# Mutating a helical minibinder against an Enterobacteriaceae prophage protein

The starting design was a 73-residue minibinder with three helices, modelled against a largely helical prophage protein from Enterobacteriaceae.

Target sequence: MSQEITLQQAAERAHQIEVICALAEDYPGMMTDSESGAIIGLLKRLSGEVCVFLSDEQERRTLISNEKKCGGVHHVQ

Starting binder: MSLSKLSKEDRKIIKKLAKFAKMSNKIFRNNLGYPPKPFSSGKLDKETLKVAKELFSEEPELQKILEKIIKAQ

Modelled complex:
Amino acid sequence: MSQEITLQQAAERAHQIEVICALAEDYPGMMTDSESGAIIGLLKRLSGEVCVFLSDEQERRTLISNEKKCGGVHHVQ
Amino acid sequence: MSLSKLSKEDRKIIKKLAKFAKMSNKIFRNNLGYPPKPFSSGKLDKETLKVAKELFSEEPELQKILEKIIKAQ
């Protein structure tokens, strides 16, 4: 609800997902089930936030594009 | 409590999420006008990992595993 994130934050989260995935794939050590679950859970949460932001931004850009297109539209019917 | 390497299923999930993140990064840079970052080597950035750890400061198990991963890199 009050978890709207900025463009900068969403881009940072997408970058963080990429970095954490690379780190986890290259990690040579062992994990408990709790640790591996925490990494997977984190990645899923971050991805959800980025997905929501991109969905919202797509909607915003549709509205902006319609306003640009409708700069000369005076009839609705 | 058992210790193991990431399972085959977890590695598949991580690969899919990595692809999602790379595609999302392209959208942010190319379509949304977010300033392009200078491309650096594929090496993991310790500063970026530090920021990620701060964002999740209330998750001690996550912080613990992230520290192990950073040390191993």

Binder helix 1 ran along a mostly nonpolar surface, from target I40 to target L7 and L54. Helix 3 lay against target Y27, M31 and I39, while helix 2 reached target L42 and R45. All structures and outcomes here were computed, not measured in an experiment.

Each trial mutated the incumbent, meaning the best design so far. Residues belong to the binder unless labelled as the target's.

## Trial 1

L32Y + E61V + Q73Y was predicted to bind worse than the start, which remained the incumbent. Y32 gained a hydrogen bond to target E57 but lost leucine's contact with target R61. V61 gave up a hydrogen bond to target S34, and position 73 moved from target L23 to D26. Any of these exchanges could have been responsible.

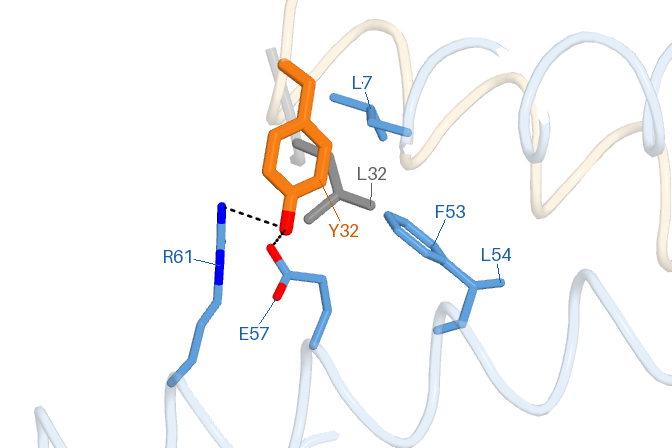
L32Y with target L7, F53, L54, E57 and R61; close-ups show the old side chain in gray, the new in orange and target residues in blue. Throughout, dashed lines are the polar contacts of just the one model drawn; only those that persist from model to model count as bonds in the text.

## Trial 2

With D10N + L17Y + N31D, computed binding went up, and all three were carried forward. L17 had touched target L43, whereas the longer tyrosine also reached target K44 and S47. N10 added a hydrogen bond to target S36, and D31 kept the backbone hydrogen bond to target R61. Wider coverage by helix 1 plausibly helped, though no mutation was tested alone.

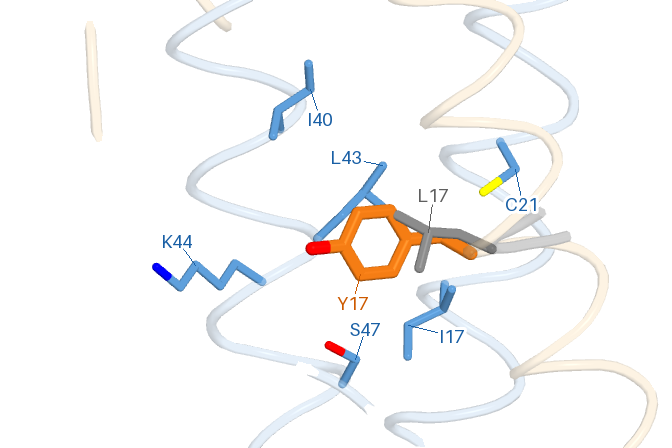
L17Y with target I17, C21, I40, L43, K44 and S47.

## Trial 3

K5N + P36V left predicted binding about the same, so the incumbent stayed. Neither loop residue had held a steady contact, and their replacements only grazed target M30 and A11, respectively. Both positions seemed peripheral.

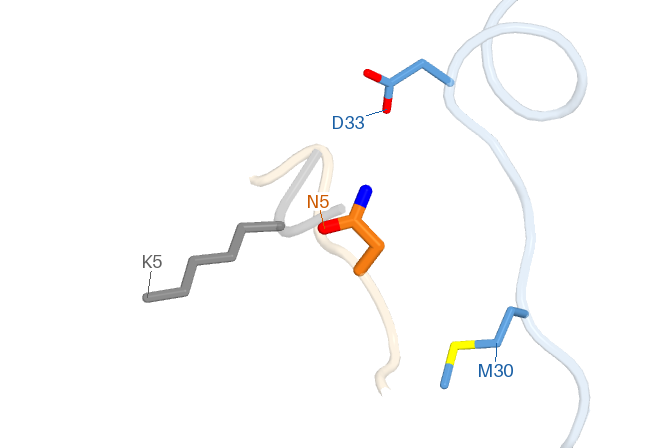
K5N with target M30 and D33.

## Trial 4

The predicted effect of N10S + F39L was neutral, and neither was kept. Serine preserved the hydrogen bond to target S36, suggesting that a small polar residue sufficed. In the loop, L39 still met target V19 while exchanging target H15 and A22 for E18.

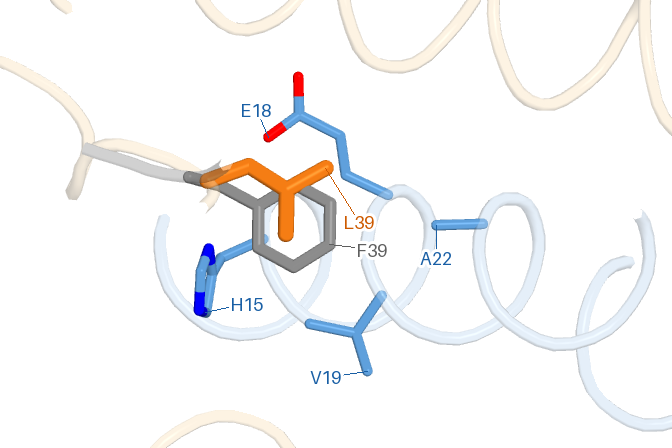
F39L with target H15, E18, V19 and A22.

## Trial 5

Y17F + F28M + F39L lowered computed binding and was dropped. F28, on helix 1, had filled a nonpolar pocket, and methionine no longer reached target A14, V50 or F53 within it. F17 kept tyrosine's contacts, and F39L had appeared in a neutral trial, so an underfilled pocket was the likeliest explanation.

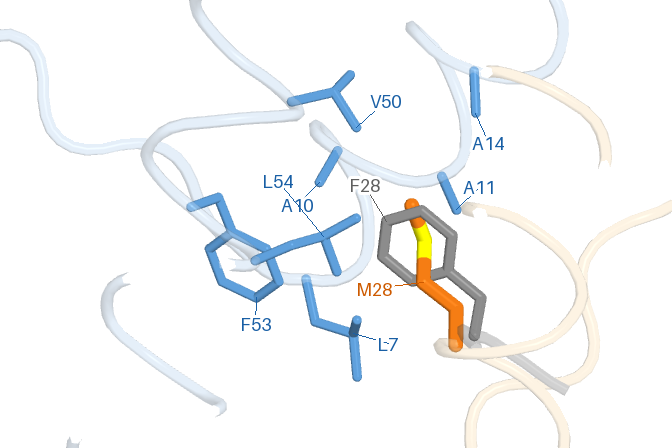
F28M with target L7, A10, A11, A14, V50, F53 and L54.

## Trial 6

L6T + F28V + L32I was predicted to bind far worse than the incumbent. Valine retained only the target L7, A10 and A11 side of the pocket, while I32 lost target E57 and R61. T6 barely reached target D33, leucine's former partner. The end of helix 1 probably lost much of its grip with these short, branched side chains.

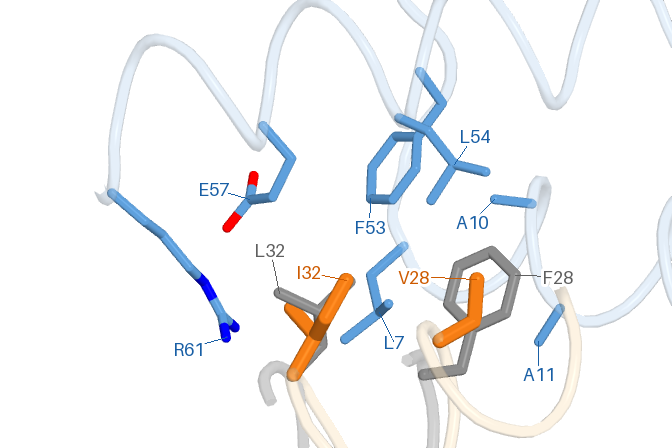
F28V + L32I with target L7, A10, A11, F53, L54, E57 and R61.

## Trial 7

K5A + L32E had a negative predicted effect and was discarded. L32 had rested against target L7, E57 and R61, but glutamate found no lasting partner. A carboxylate may be poorly suited beside a leucine and another glutamate. Position 5 remained marginal, with alanine only brushing the target.

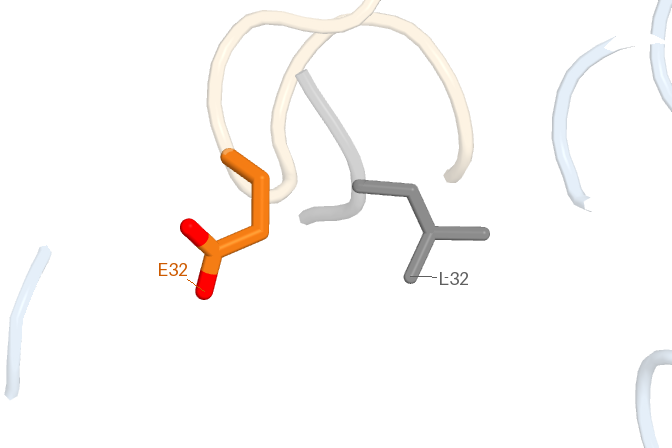
L32E, with the old binder laid onto the new pose and no target residue near enough to draw.

## Trial 8

Computed binding was essentially unchanged by Y17H + T48V + K64H, and the incumbent stood. H17 stayed against target L43 and K44 and hydrogen-bonded to target S47, so another polar ring seemed acceptable. V48 touched target V19 as threonine had, and H64 lost only a faint contact with target E35.

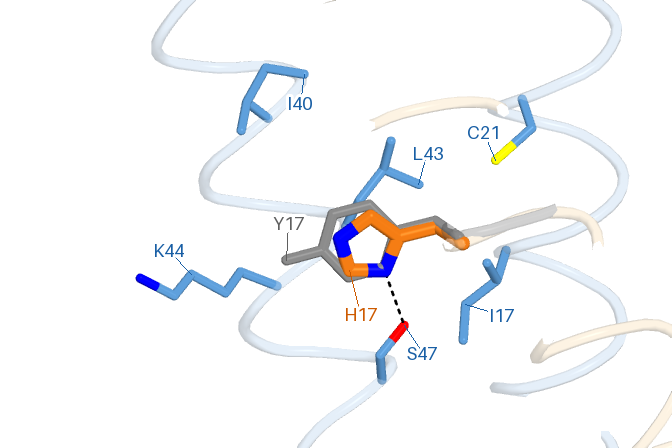
Y17H with target I17, C21, I40, L43, K44 and S47.

## Trial 9

For D31L + L44F the predicted effect was negative, and neither was adopted. L31 met target L7, but the backbone hydrogen bond to target R61 disappeared. F44 kept target L23 and added target D26, an acidic neighbour that may offer a phenyl ring little. The contacts did not single out a cause.

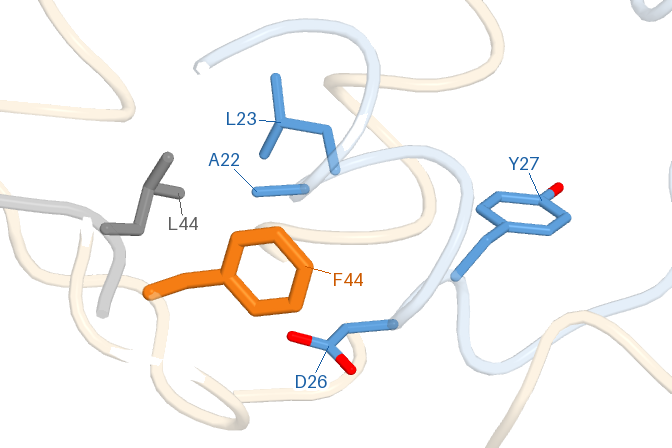
L44F with target A22, L23, D26 and Y27.

## Trial 10

A18R + F56M was predicted to bind far better and became the incumbent. On helix 1, alanine had touched only target C21. Arginine lay along target C21 and A22 and formed a salt bridge with target E25, using both its aliphatic stem and its charged tip.

Meanwhile, M56 on helix 2 lost phenylalanine's contacts with target I20, I39 and L42. The salt bridge was the more obvious explanation for the gain, but removing the ring might also have let the helices settle differently.

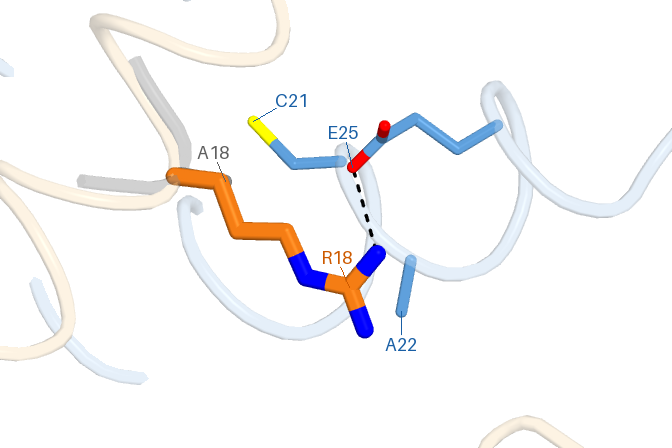
A18R with target C21, A22 and E25.

## Trial 11

Y17F + A21G sent computed binding sharply down and was dropped. F17 again kept tyrosine's partners. A21 had sat against target I17 and E18, which glycine hardly touched. Losing that methyl group, along with glycine's poor helix propensity, probably mattered, although a role for the missing tyrosine hydroxyl could not be excluded.

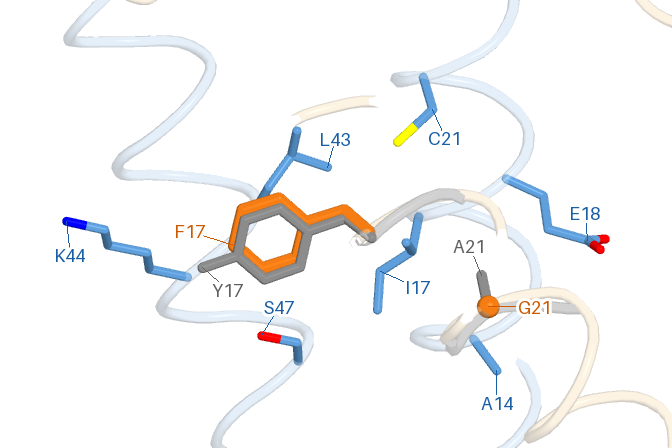
Y17F + A21G with target A14, I17, E18, C21, L43, K44 and S47.

## Trial 12

The predicted effect of L62R + K68R was strongly negative, leaving the incumbent in place. L62, on helix 3, had covered target A38, I39 and L42, while arginine kept only target A38. R68 preserved the salt bridge to target E35 and added hydrogen bonds to target Y27 and the target M30 backbone. These apparently could not offset placing a charge on a hydrophobic patch.

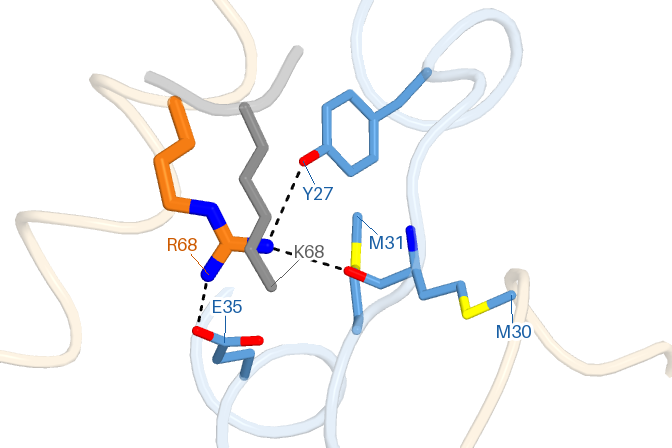
K68R with target Y27, M30, M31 and E35.

## Trial 13

Y17H + F28L + L62V was predicted to bind worse and was not kept. L28 lost target L7, A14, V50 and F53, and V62 lost target I39. H17 made the same contacts as in neutral trial 8, which pointed toward the two smaller hydrophobic side chains.

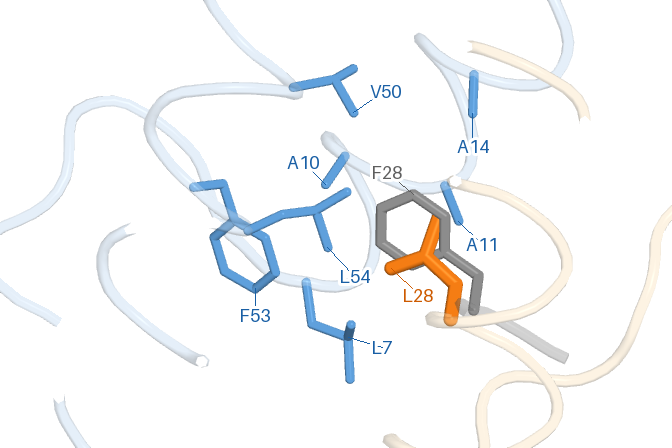
F28L with target L7, A10, A11, A14, V50, F53 and L54.

## Trial 14

With L3Q + L55F, computed binding fell far below the incumbent's. Q3 kept target T32 but let go of target M30 and M31. On helix 2, F55 still met target L42 but shifted from target Q16 and I20 to G41 and R45. Added polarity beside the methionines and extra bulk at position 55 could each have hurt.

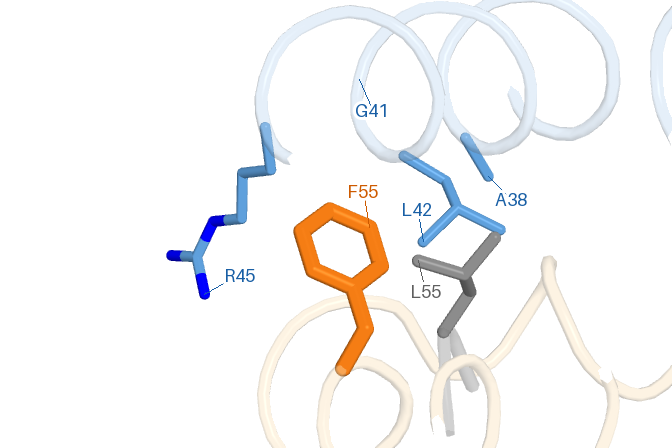
L55F with target A38, G41, L42 and R45, the old binder laid onto the new pose.

## Trial 15

L44E + E47A + E54R had a large negative predicted effect and was discarded. E47 and E54 had hydrogen-bonded to target H15 and Q16, respectively, while L44 had only skimmed target L23. None of the replacements held a contact, suggesting that helix 2 had lost useful polar anchors.

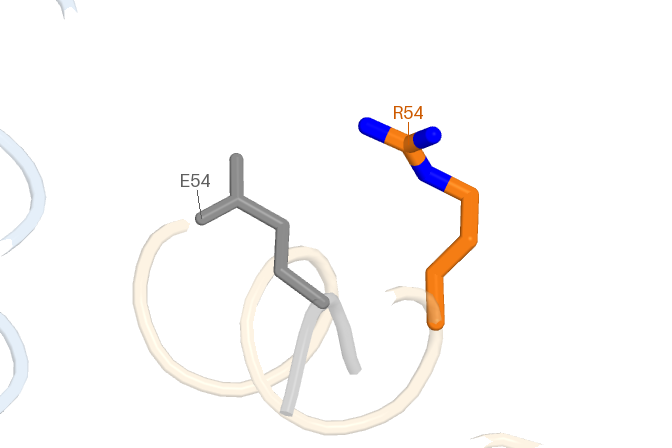
E54R, with the old binder laid onto the new pose and no target residue within drawing range.

## Trial 16

M23W + N25F + G42Y was predicted to bind worse than the incumbent. W23 newly reached target L54, and Y42 met target E18, V19 and A22. F25 added target H15 but lost asparagine's hydrogen bond to target E18, although Y42 supplied another. Elsewhere, E47 lost target H15, so the added bulk may have disturbed the existing fit.

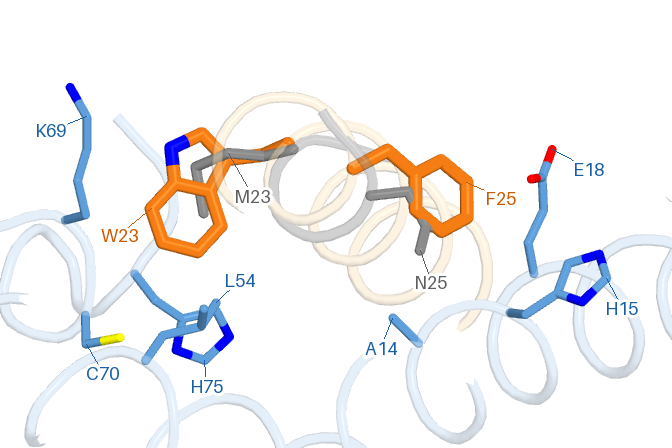
N25F + M23W with target residues including A14, H15, E18 and L54.

## Trial 17

Computed binding dropped steeply with S2F + S24D + A72M, and the incumbent stayed. Position 2 remained barely engaged, and M72 added target P28. Serine had only brushed target V50 and L54, whereas D24 pressed against them. The cost of burying a charge on that nonpolar surface was a plausible cause.

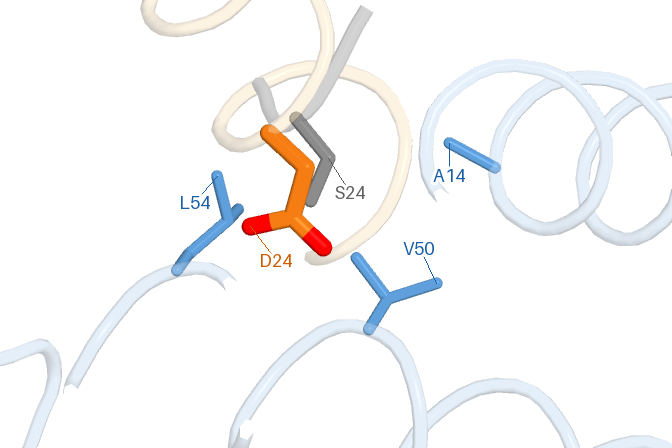
S24D with target A14, V50 and L54.

## Trial 18

S4F + I65M + A72V had a negative predicted effect and was dropped. F4 lost the backbone-to-backbone hydrogen bond with target M31. M65 kept isoleucine's partners, and position 72 switched from target Y27 to P28. A loosened N-terminal loop may have contributed, although trial 2 had improved while losing the same bond.

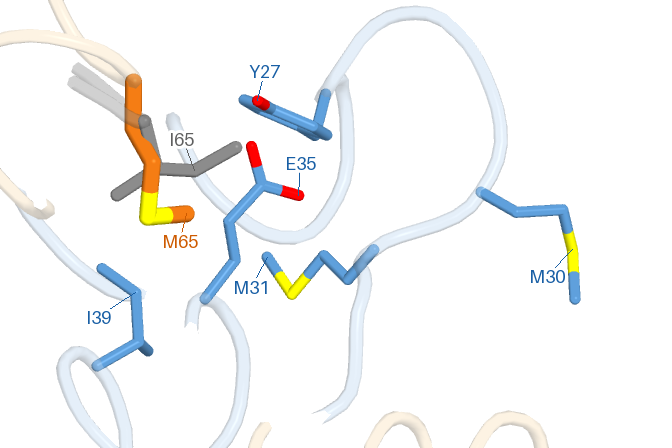
I65M with target Y27, M30, M31, E35 and I39.

## The final design

The best design came from trial 10 and carried D10N + L17Y + A18R + N31D + F56M. It was predicted to bind far better than the start, with a confidently modelled interface.

Final binder: MSLSKLSKENRKIIKKYRKFAKMSNKIFRNDLGYPPKPFSSGKLDKETLKVAKELMSEEPELQKILEKIIKAQ

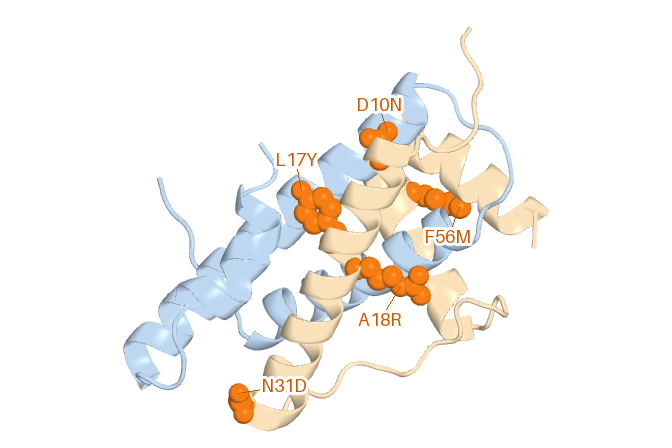
The whole final complex, with the target pale blue, the binder pale orange and side chains that differ from the start as orange spheres.

## What this target wants from a binder

Because mutations came in groups, preferences at single positions are inferences. On helix 1, the predictions favored phenylalanine at 28 to fill the pocket around target L7, V50 and F53, leucine at 32 beside it, and alanine at 21. They also favored a polar aromatic at 17 near target S47, and arginine at 18 within reach of target E25.

Elsewhere, the predictions favored leucines at 55 and 62 around target L42, leucine at 3 against target M30 and M31, and glutamates at 47 and 54 to accept hydrogen bonds from target H15 and Q16.

They disfavored smaller side chains at 28, glycine at 21, and charges at 24, 32 or 62, where the binder faced nonpolar target residues. Adding bulk also tended to lower computed binding, even when it created new contacts.